Swapping nanobody side chains against a SnoaL-like protein

A glutamate sits on a helix of the target, a SnoaL-like domain-containing protein from Alphaproteobacteria, with a second glutamate beside it and a hydrophobic patch close by. The binder is a nanobody. Every structure and outcome here comes from computational prediction, not measurement.

Target sequence: MACRGSRRGCSPPLAGQTTMPIELPTPIAAYVAANARLDVDGMLASFSADAVLRDNGTAFRGHAEIRRLLEEEVVAASAIFTPDSVRHEDGQVVVEGPAHGDFKGSPIRFTYRFTLGNDAIKAVEITA

Starting nanobody: QVQLQESGGGLVQPGGSLTLSCAASGYDIRYSGMGWFRQAPGKENEGVAAIRGVYGITTYADSVKGRFTISRDNAKDTVYLRMNSLKPEDTAIYYCASGGYIRLKPSEDYYWGQGTQVTVSS

The predicted pose of the binder on its target:
Amino acid sequence: MACRGSRRGCSPPLAGQTTMPIELPTPIAAYVAANARLDVDGMLASFSADAVLRDNGTAFRGHAEIRRLLEEEVVAASAIFTPDSVRHEDGQVVVEGPAHGDFKGSPIRFTYRFTLGNDAIKAVEITA
Amino acid sequence: QVQLQESGGGLVQPGGSLTLSCAASGYDIRYSGMGWFRQAPGKENEGVAAIRGVYGITTYADSVKGRFTISRDNAKDTVYLRMNSLKPEDTAIYYCASGGYIRLKPSEDYYWGQGTQVTVSS
């Protein structure tokens, strides 16, 4: 049945390789889209100027340090994070999913804990 | 307390090979950076090779590319530097270092081992 005013007829998202969309807050969705293109400027644009990224315990403060991480780790490994779940916990947006790329042991499943403010990423904690 | 202990240095003829080991304690090498640095008498400490992050990204100084290989064994908390085709200019004290985001530029913020001597001489 075609999708013409019938919600029962719109079902290809559950068939084949199509994944269901995850609703992500705007700055996180923008980060994910930029990451899919390995676009460092796009990924950075989602972060506030004073943002803190914590990667398995190591902190990167501000755009200059975060850029170095994105270039020297994420782009170097061609790592693309594909969220498959999202939830709210304790005022944070928790996003999980695999990262695929050119690295030994690909894929690796990550948990991103985002703290948002003023429609930007103020902090993120990434753990594997 | 983070502790790093190098081993495997020695005297070798030009063209020879050595493998250095760095055993880490109090430090999870799977997620953090480890690197090898060297200092010859009268010269600045310089980065040789580093391996970092969960992706295991490696970086090498231009002078050692193709001859040296850094690797890690997470089960043994040990990082290795396999050195082939050694030259007299590779003679130095080699230091293992660790840091959350290690680069080939030396930093006082790294944890440093005590060093192991490598001498390449006829």

Numbering runs sequentially along each chain, not by an antibody scheme. That glutamate is the target's E73, and its neighbour is E72. The nanobody reaches them with R52 in CDR2 and Y101 and R103 in CDR3. Its V54, Y55 and I57, all in CDR2, cover the hydrophobic patch, while Y31 in CDR1 rests on target N56 and A128. Swaps always refer to the nanobody, and the starting design is the current lead until a variant beats it.

Round 1 tests Y55N, I57Y and Y101F, and the predicted verdict is a large loss. No reliable pose emerges. The swaps remove a ring from the hydrophobic patch, add bulk beside target A76 and A77, and delete the hydroxyl available to bond with E72.

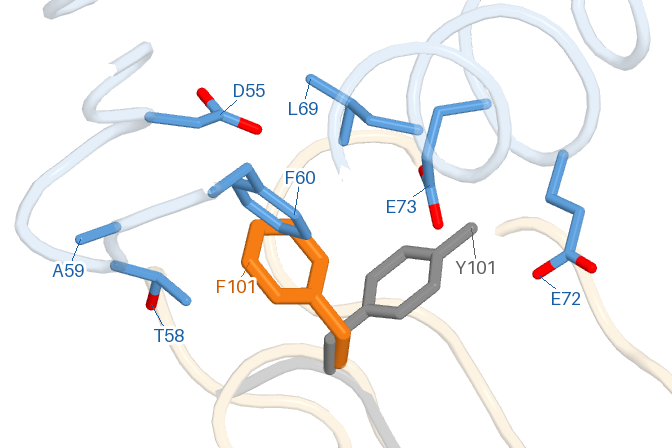
Y101F laid onto the earlier pose near target F60, E72 and E73, with the old side chain gray, the new one orange and target residues blue. Here and below, any dashes link polar atoms that lie close in one sampled model; the text follows the consensus of the predictions, so the two can differ.

In round 2, with R52N and Y55K, predicted recognition is far poorer, again without a trustworthy pose. Asparagine cannot reproduce R52's salt bridges to E72 and E73, and lysine brings a charge where Y55 lies against target F103 and F110.

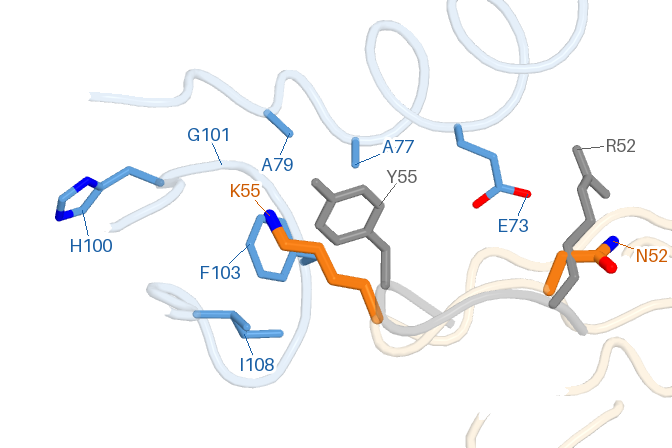
Y55K and R52N laid onto the earlier pose near target E73, A77 and F103.

Round 3 applies Y31I, Y55K and Y101S, which strongly disfavor predicted binding. The placement is too uncertain to read contacts from, but three interface rings disappear at once, plausibly leaving too little packing.

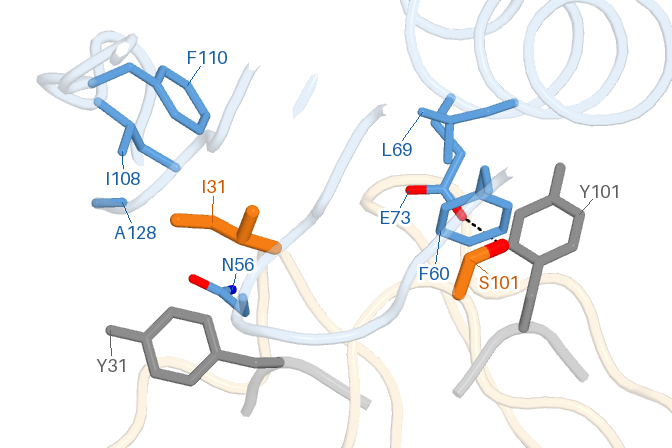
Y101S and Y31I with target N56, F60, E73 and A128.

Round 4 brings Y31H and I57E, computed to be strongly destabilizing for binding. No dependable pose results. An acid replacing the isoleucine on target A76 and A77 might be repelled by the nearby glutamates.

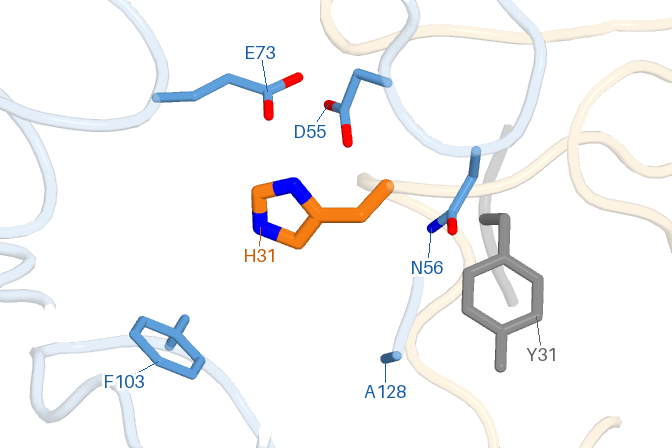
Y31H with target D55, N56 and A128.

Round 5 tests V54F and Y55F, a predicted gain that becomes the current lead. Valine touched target I108 and F110; the larger F54 keeps F110 and reaches D55, N56 and I126 through A128. F55 retains the tyrosine's contacts and adds V74, suggesting that the hydroxyl is dispensable.

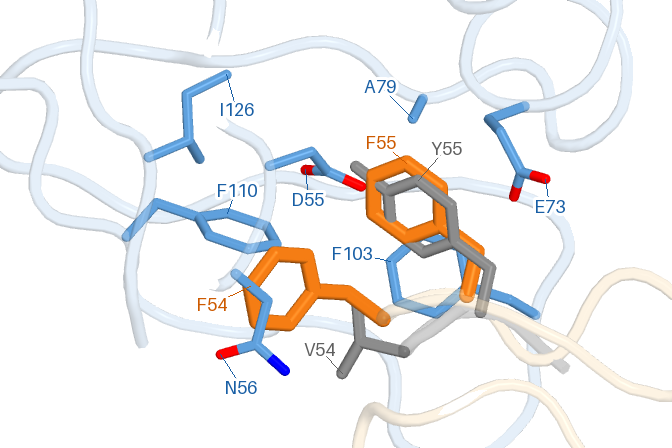
Y55F and V54F with target N56, E73, F103, F110 and I126.

In round 6, with Y31N, F54V and T58I, predicted recognition is greatly improved, and all three carry forward. Y31 only grazed the target by now, whereas N31 makes a backbone hydrogen bond with N56. V54 retreats to F110, and the nanobody's position 58 has no lasting contact either way. Elsewhere, Y101 gains packing and a backbone bond with target T58, and R52 trades its E72 salt bridge for a bond to that residue's backbone. The interface seems to resettle, with no single swap earning the credit.

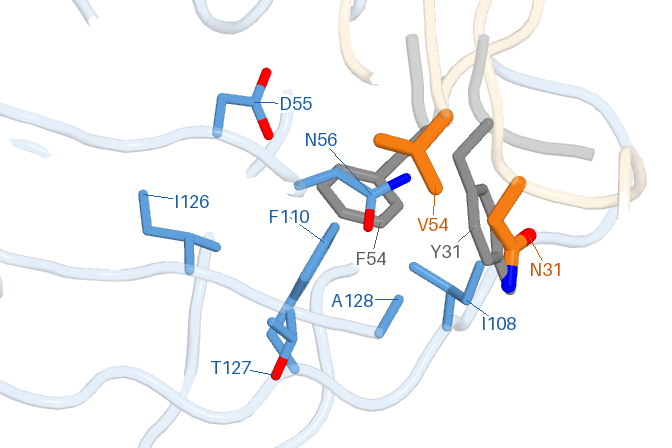
F54V and Y31N with target N56, F110 and A128.

Round 7 applies G99R in CDR3, which favors predicted binding and joins the current lead. Glycine made no steady contact, and arginine merely brushes target G57 and T58. So little contact does not explain the gain.

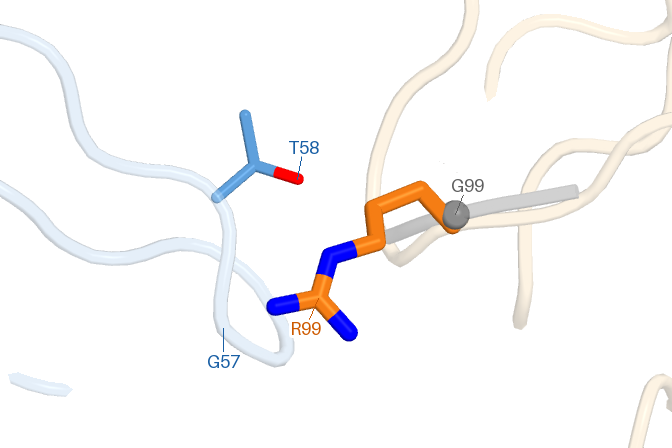
G99R with target G57 and T58.

Round 8 brings N31P, F55R and I57S, computed to be strongly destabilizing. Proline, which has no backbone NH, loses the bond to target N56. R55 keeps E73 and F110 but gives up A77, A79 and F103. A new hydrogen bond from S57 to E73 apparently cannot compensate.

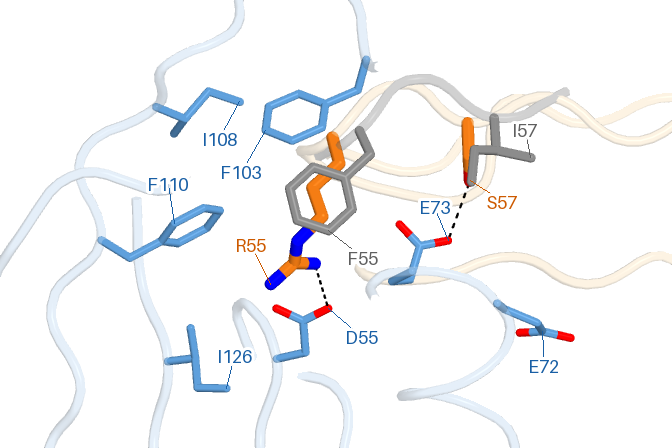
F55R and I57S with target E73, F103 and F110.

Round 9 tests N31G, F55Y and I57V, and the predicted verdict is a large loss. G31 keeps the backbone bond but leaves target A128, V57 shifts from E73 to A76, and Y101 loses its hydrogen bond to E73. Y55 keeps all the phenylalanine's contacts, so the trouble may lie with the other swaps.

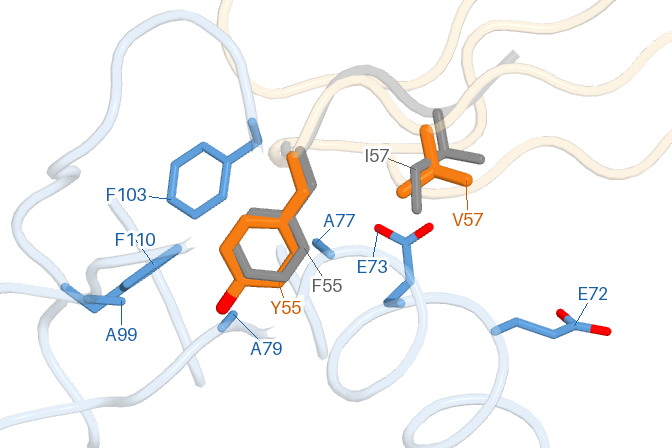
F55Y and I57V with target E73, A77, F103 and F110.

In round 10, with D28T, R30E and S32K in CDR1, predicted recognition is improved, making this the current lead. None of the old residues held the target steadily, and only K32 now does, lying against N56. Its longer reach is a plausible cause, though it is not tested alone.

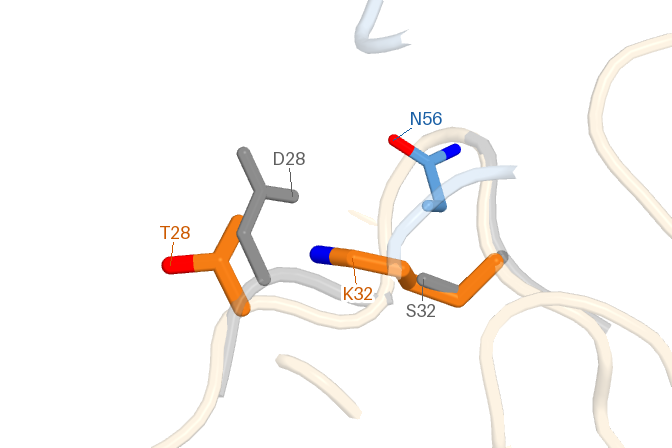
S32K and D28T with target N56.

Round 11 applies N31F, G100S and R103L, which strongly disfavor predicted binding. F31 trades the N56 bond for packing on target I108, and L103 abandons the E72 salt bridge. S100 still bonds to target T58, but Y101 loses its bonds to T58 and E72.

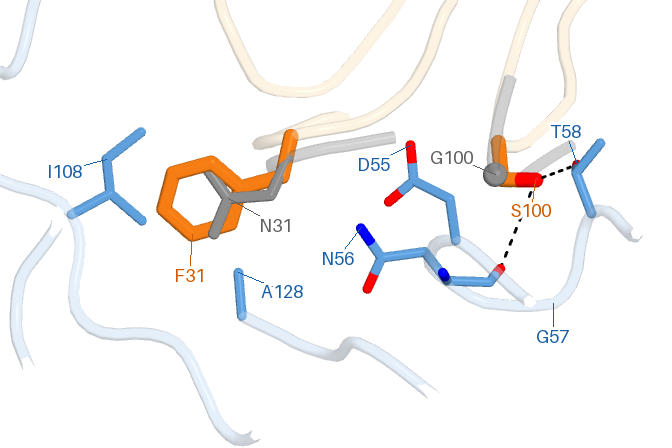
G100S and N31F with target N56, T58, I108 and A128.

Round 12 brings G100T alone, computed to be strongly destabilizing. Glycine bonded to target T58 through its backbone. Threonine bonds to D55 and T58 and presses on N56, yet N31 and K32 lose N56, and Y101 loses its T58 bond. A side chain here seems to displace its neighbours, as serine may have done.

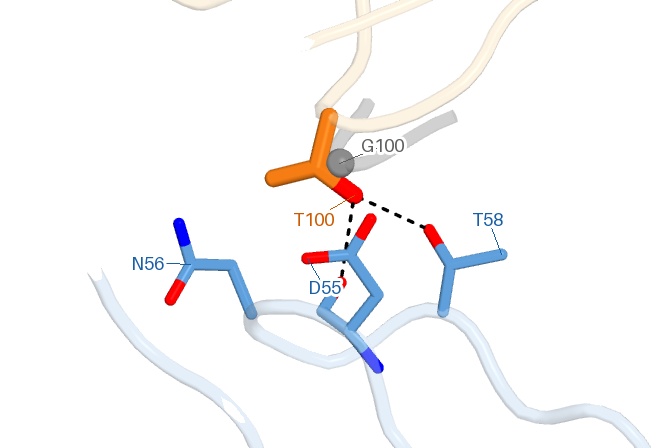
G100T with target D55, N56 and T58.

Round 13 tests N31S, R52S and I57V, a large predicted loss. S31 keeps the N56 bond but not the A128 contact, and V57 moves from E73 to A76 and A77. S52 hydrogen-bonds to E73, probably a poor substitute for arginine's salt bridge and bond to the E72 backbone.

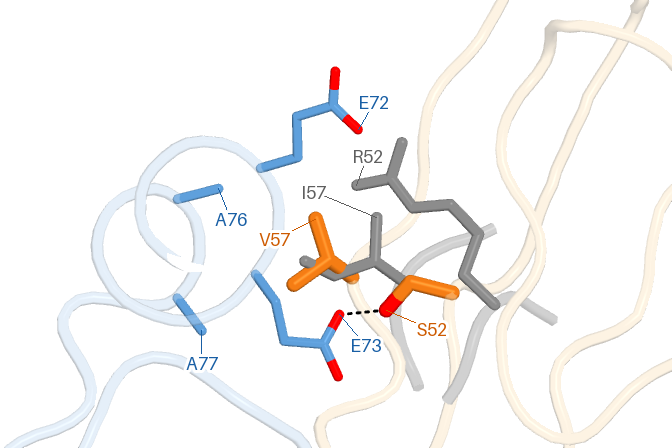
I57V and R52S with target E72, E73, A76 and A77.

In round 14, with V54T, Y101K and R103L, predicted recognition is far poorer. T54 keeps its packing and adds a bond to target N56. K101 preserves the tyrosine's packing and forms a salt bridge with E73, but neither it nor L103 holds E72. That loss may outweigh the additions.

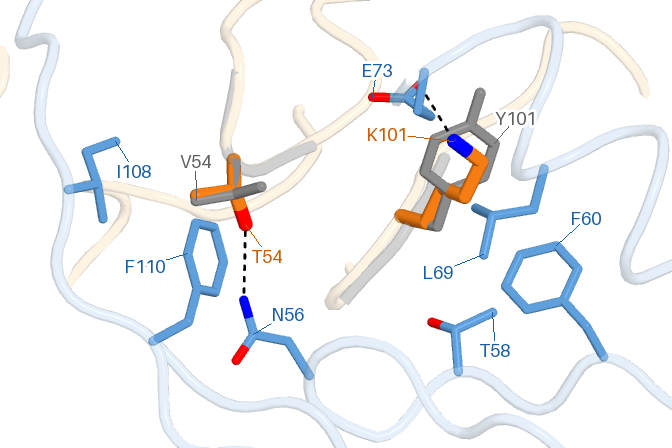
Y101K and V54T with target N56, F60, E73 and F110.

Round 15 applies G100L, Y101R and R103K, which strongly disfavor predicted binding. No credible pose remains to inspect. Positive charge should suit the glutamates, but the Y101 ring is gone, and leucine may crowd the approach to target T58.

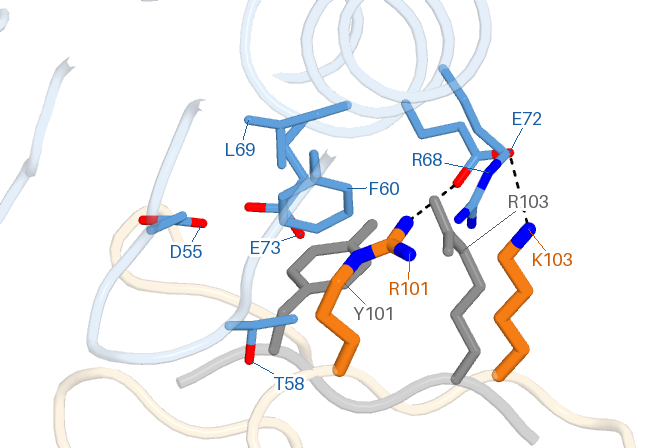
Y101R and R103K with target T58, F60, E72 and E73.

Round 16 brings E30S, N31G and I57V, computed to be strongly destabilizing. Position 30 stays out of contact, G31 lets go of target A128, and V57 only skims the helix. K32 loses N56, and Y101 its bond to E73. The shared N31G and I57V swaps echo round 9, though their effects cannot be separated.

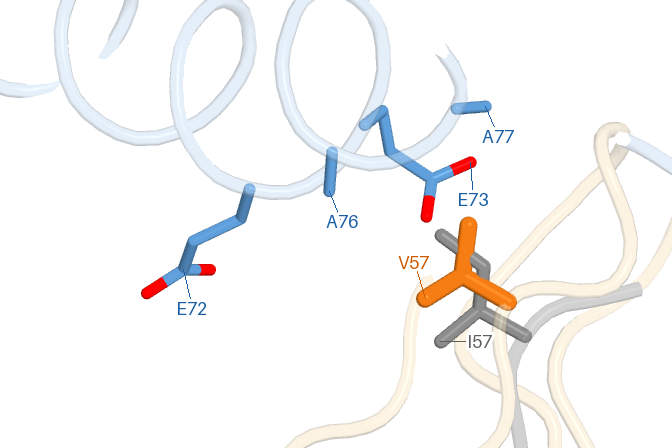
I57V with target E72, E73, A76 and A77.

Round 17 tests R52G alone, and the predicted verdict is a large loss. The E73 salt bridge and the bond to E72's backbone vanish, as do the contact of K32 with N56 and the bond from Y101 to E73. Arginine appears both to pair with the acid and to steady its neighbours.

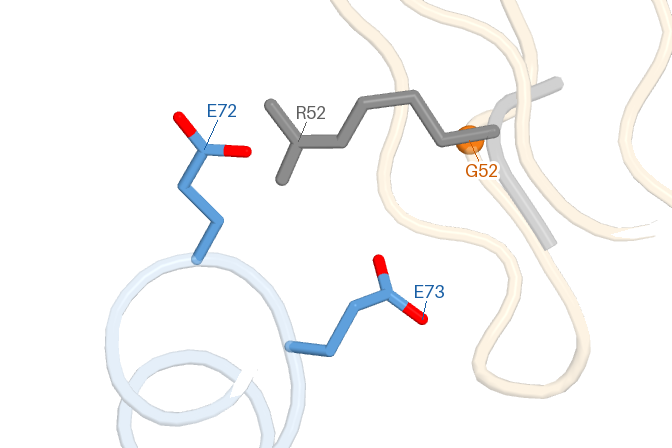
R52G with target E72 and E73.

The best design is the round 10 lead, predicted to bind far better than the start, with a confidently modelled interface. It carries D28T, R30E, Y31N, S32K, Y55F, T58I and G99R.

Final nanobody: QVQLQESGGGLVQPGGSLTLSCAASGYTIENKGMGWFRQAPGKENEGVAAIRGVFGIITYADSVKGRFTISRDNAKDTVYLRMNSLKPEDTAIYYCASRGYIRLKPSEDYYWGQGTQVTVSS

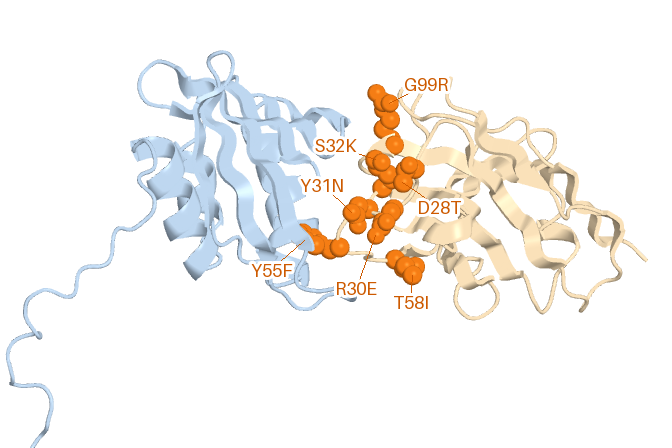
The final complex, with the target pale blue, the nanobody pale orange and side chains that differ from the start as orange spheres.

The predictions favor a binder that meets the target's E72 and E73 with arginines at 52 and 103 and a tyrosine at 101, which also packs on target F60 and L69. They favor an aromatic ring at 55 against target F103 and F110, flanked by hydrophobic V54 and I57. Along target N56 to T58, they favor glycine at 100, asparagine at 31 and lysine at 32, with arginine at 99 helping for unclear reasons.

Single swaps support R52, R99 and G100, while the other preferences are inferred from combined changes. The predictions argue against shortening R52, adding a side chain at 100, putting a charged or small polar residue at 55, or accepting new contacts that cost the existing hydrogen bonds.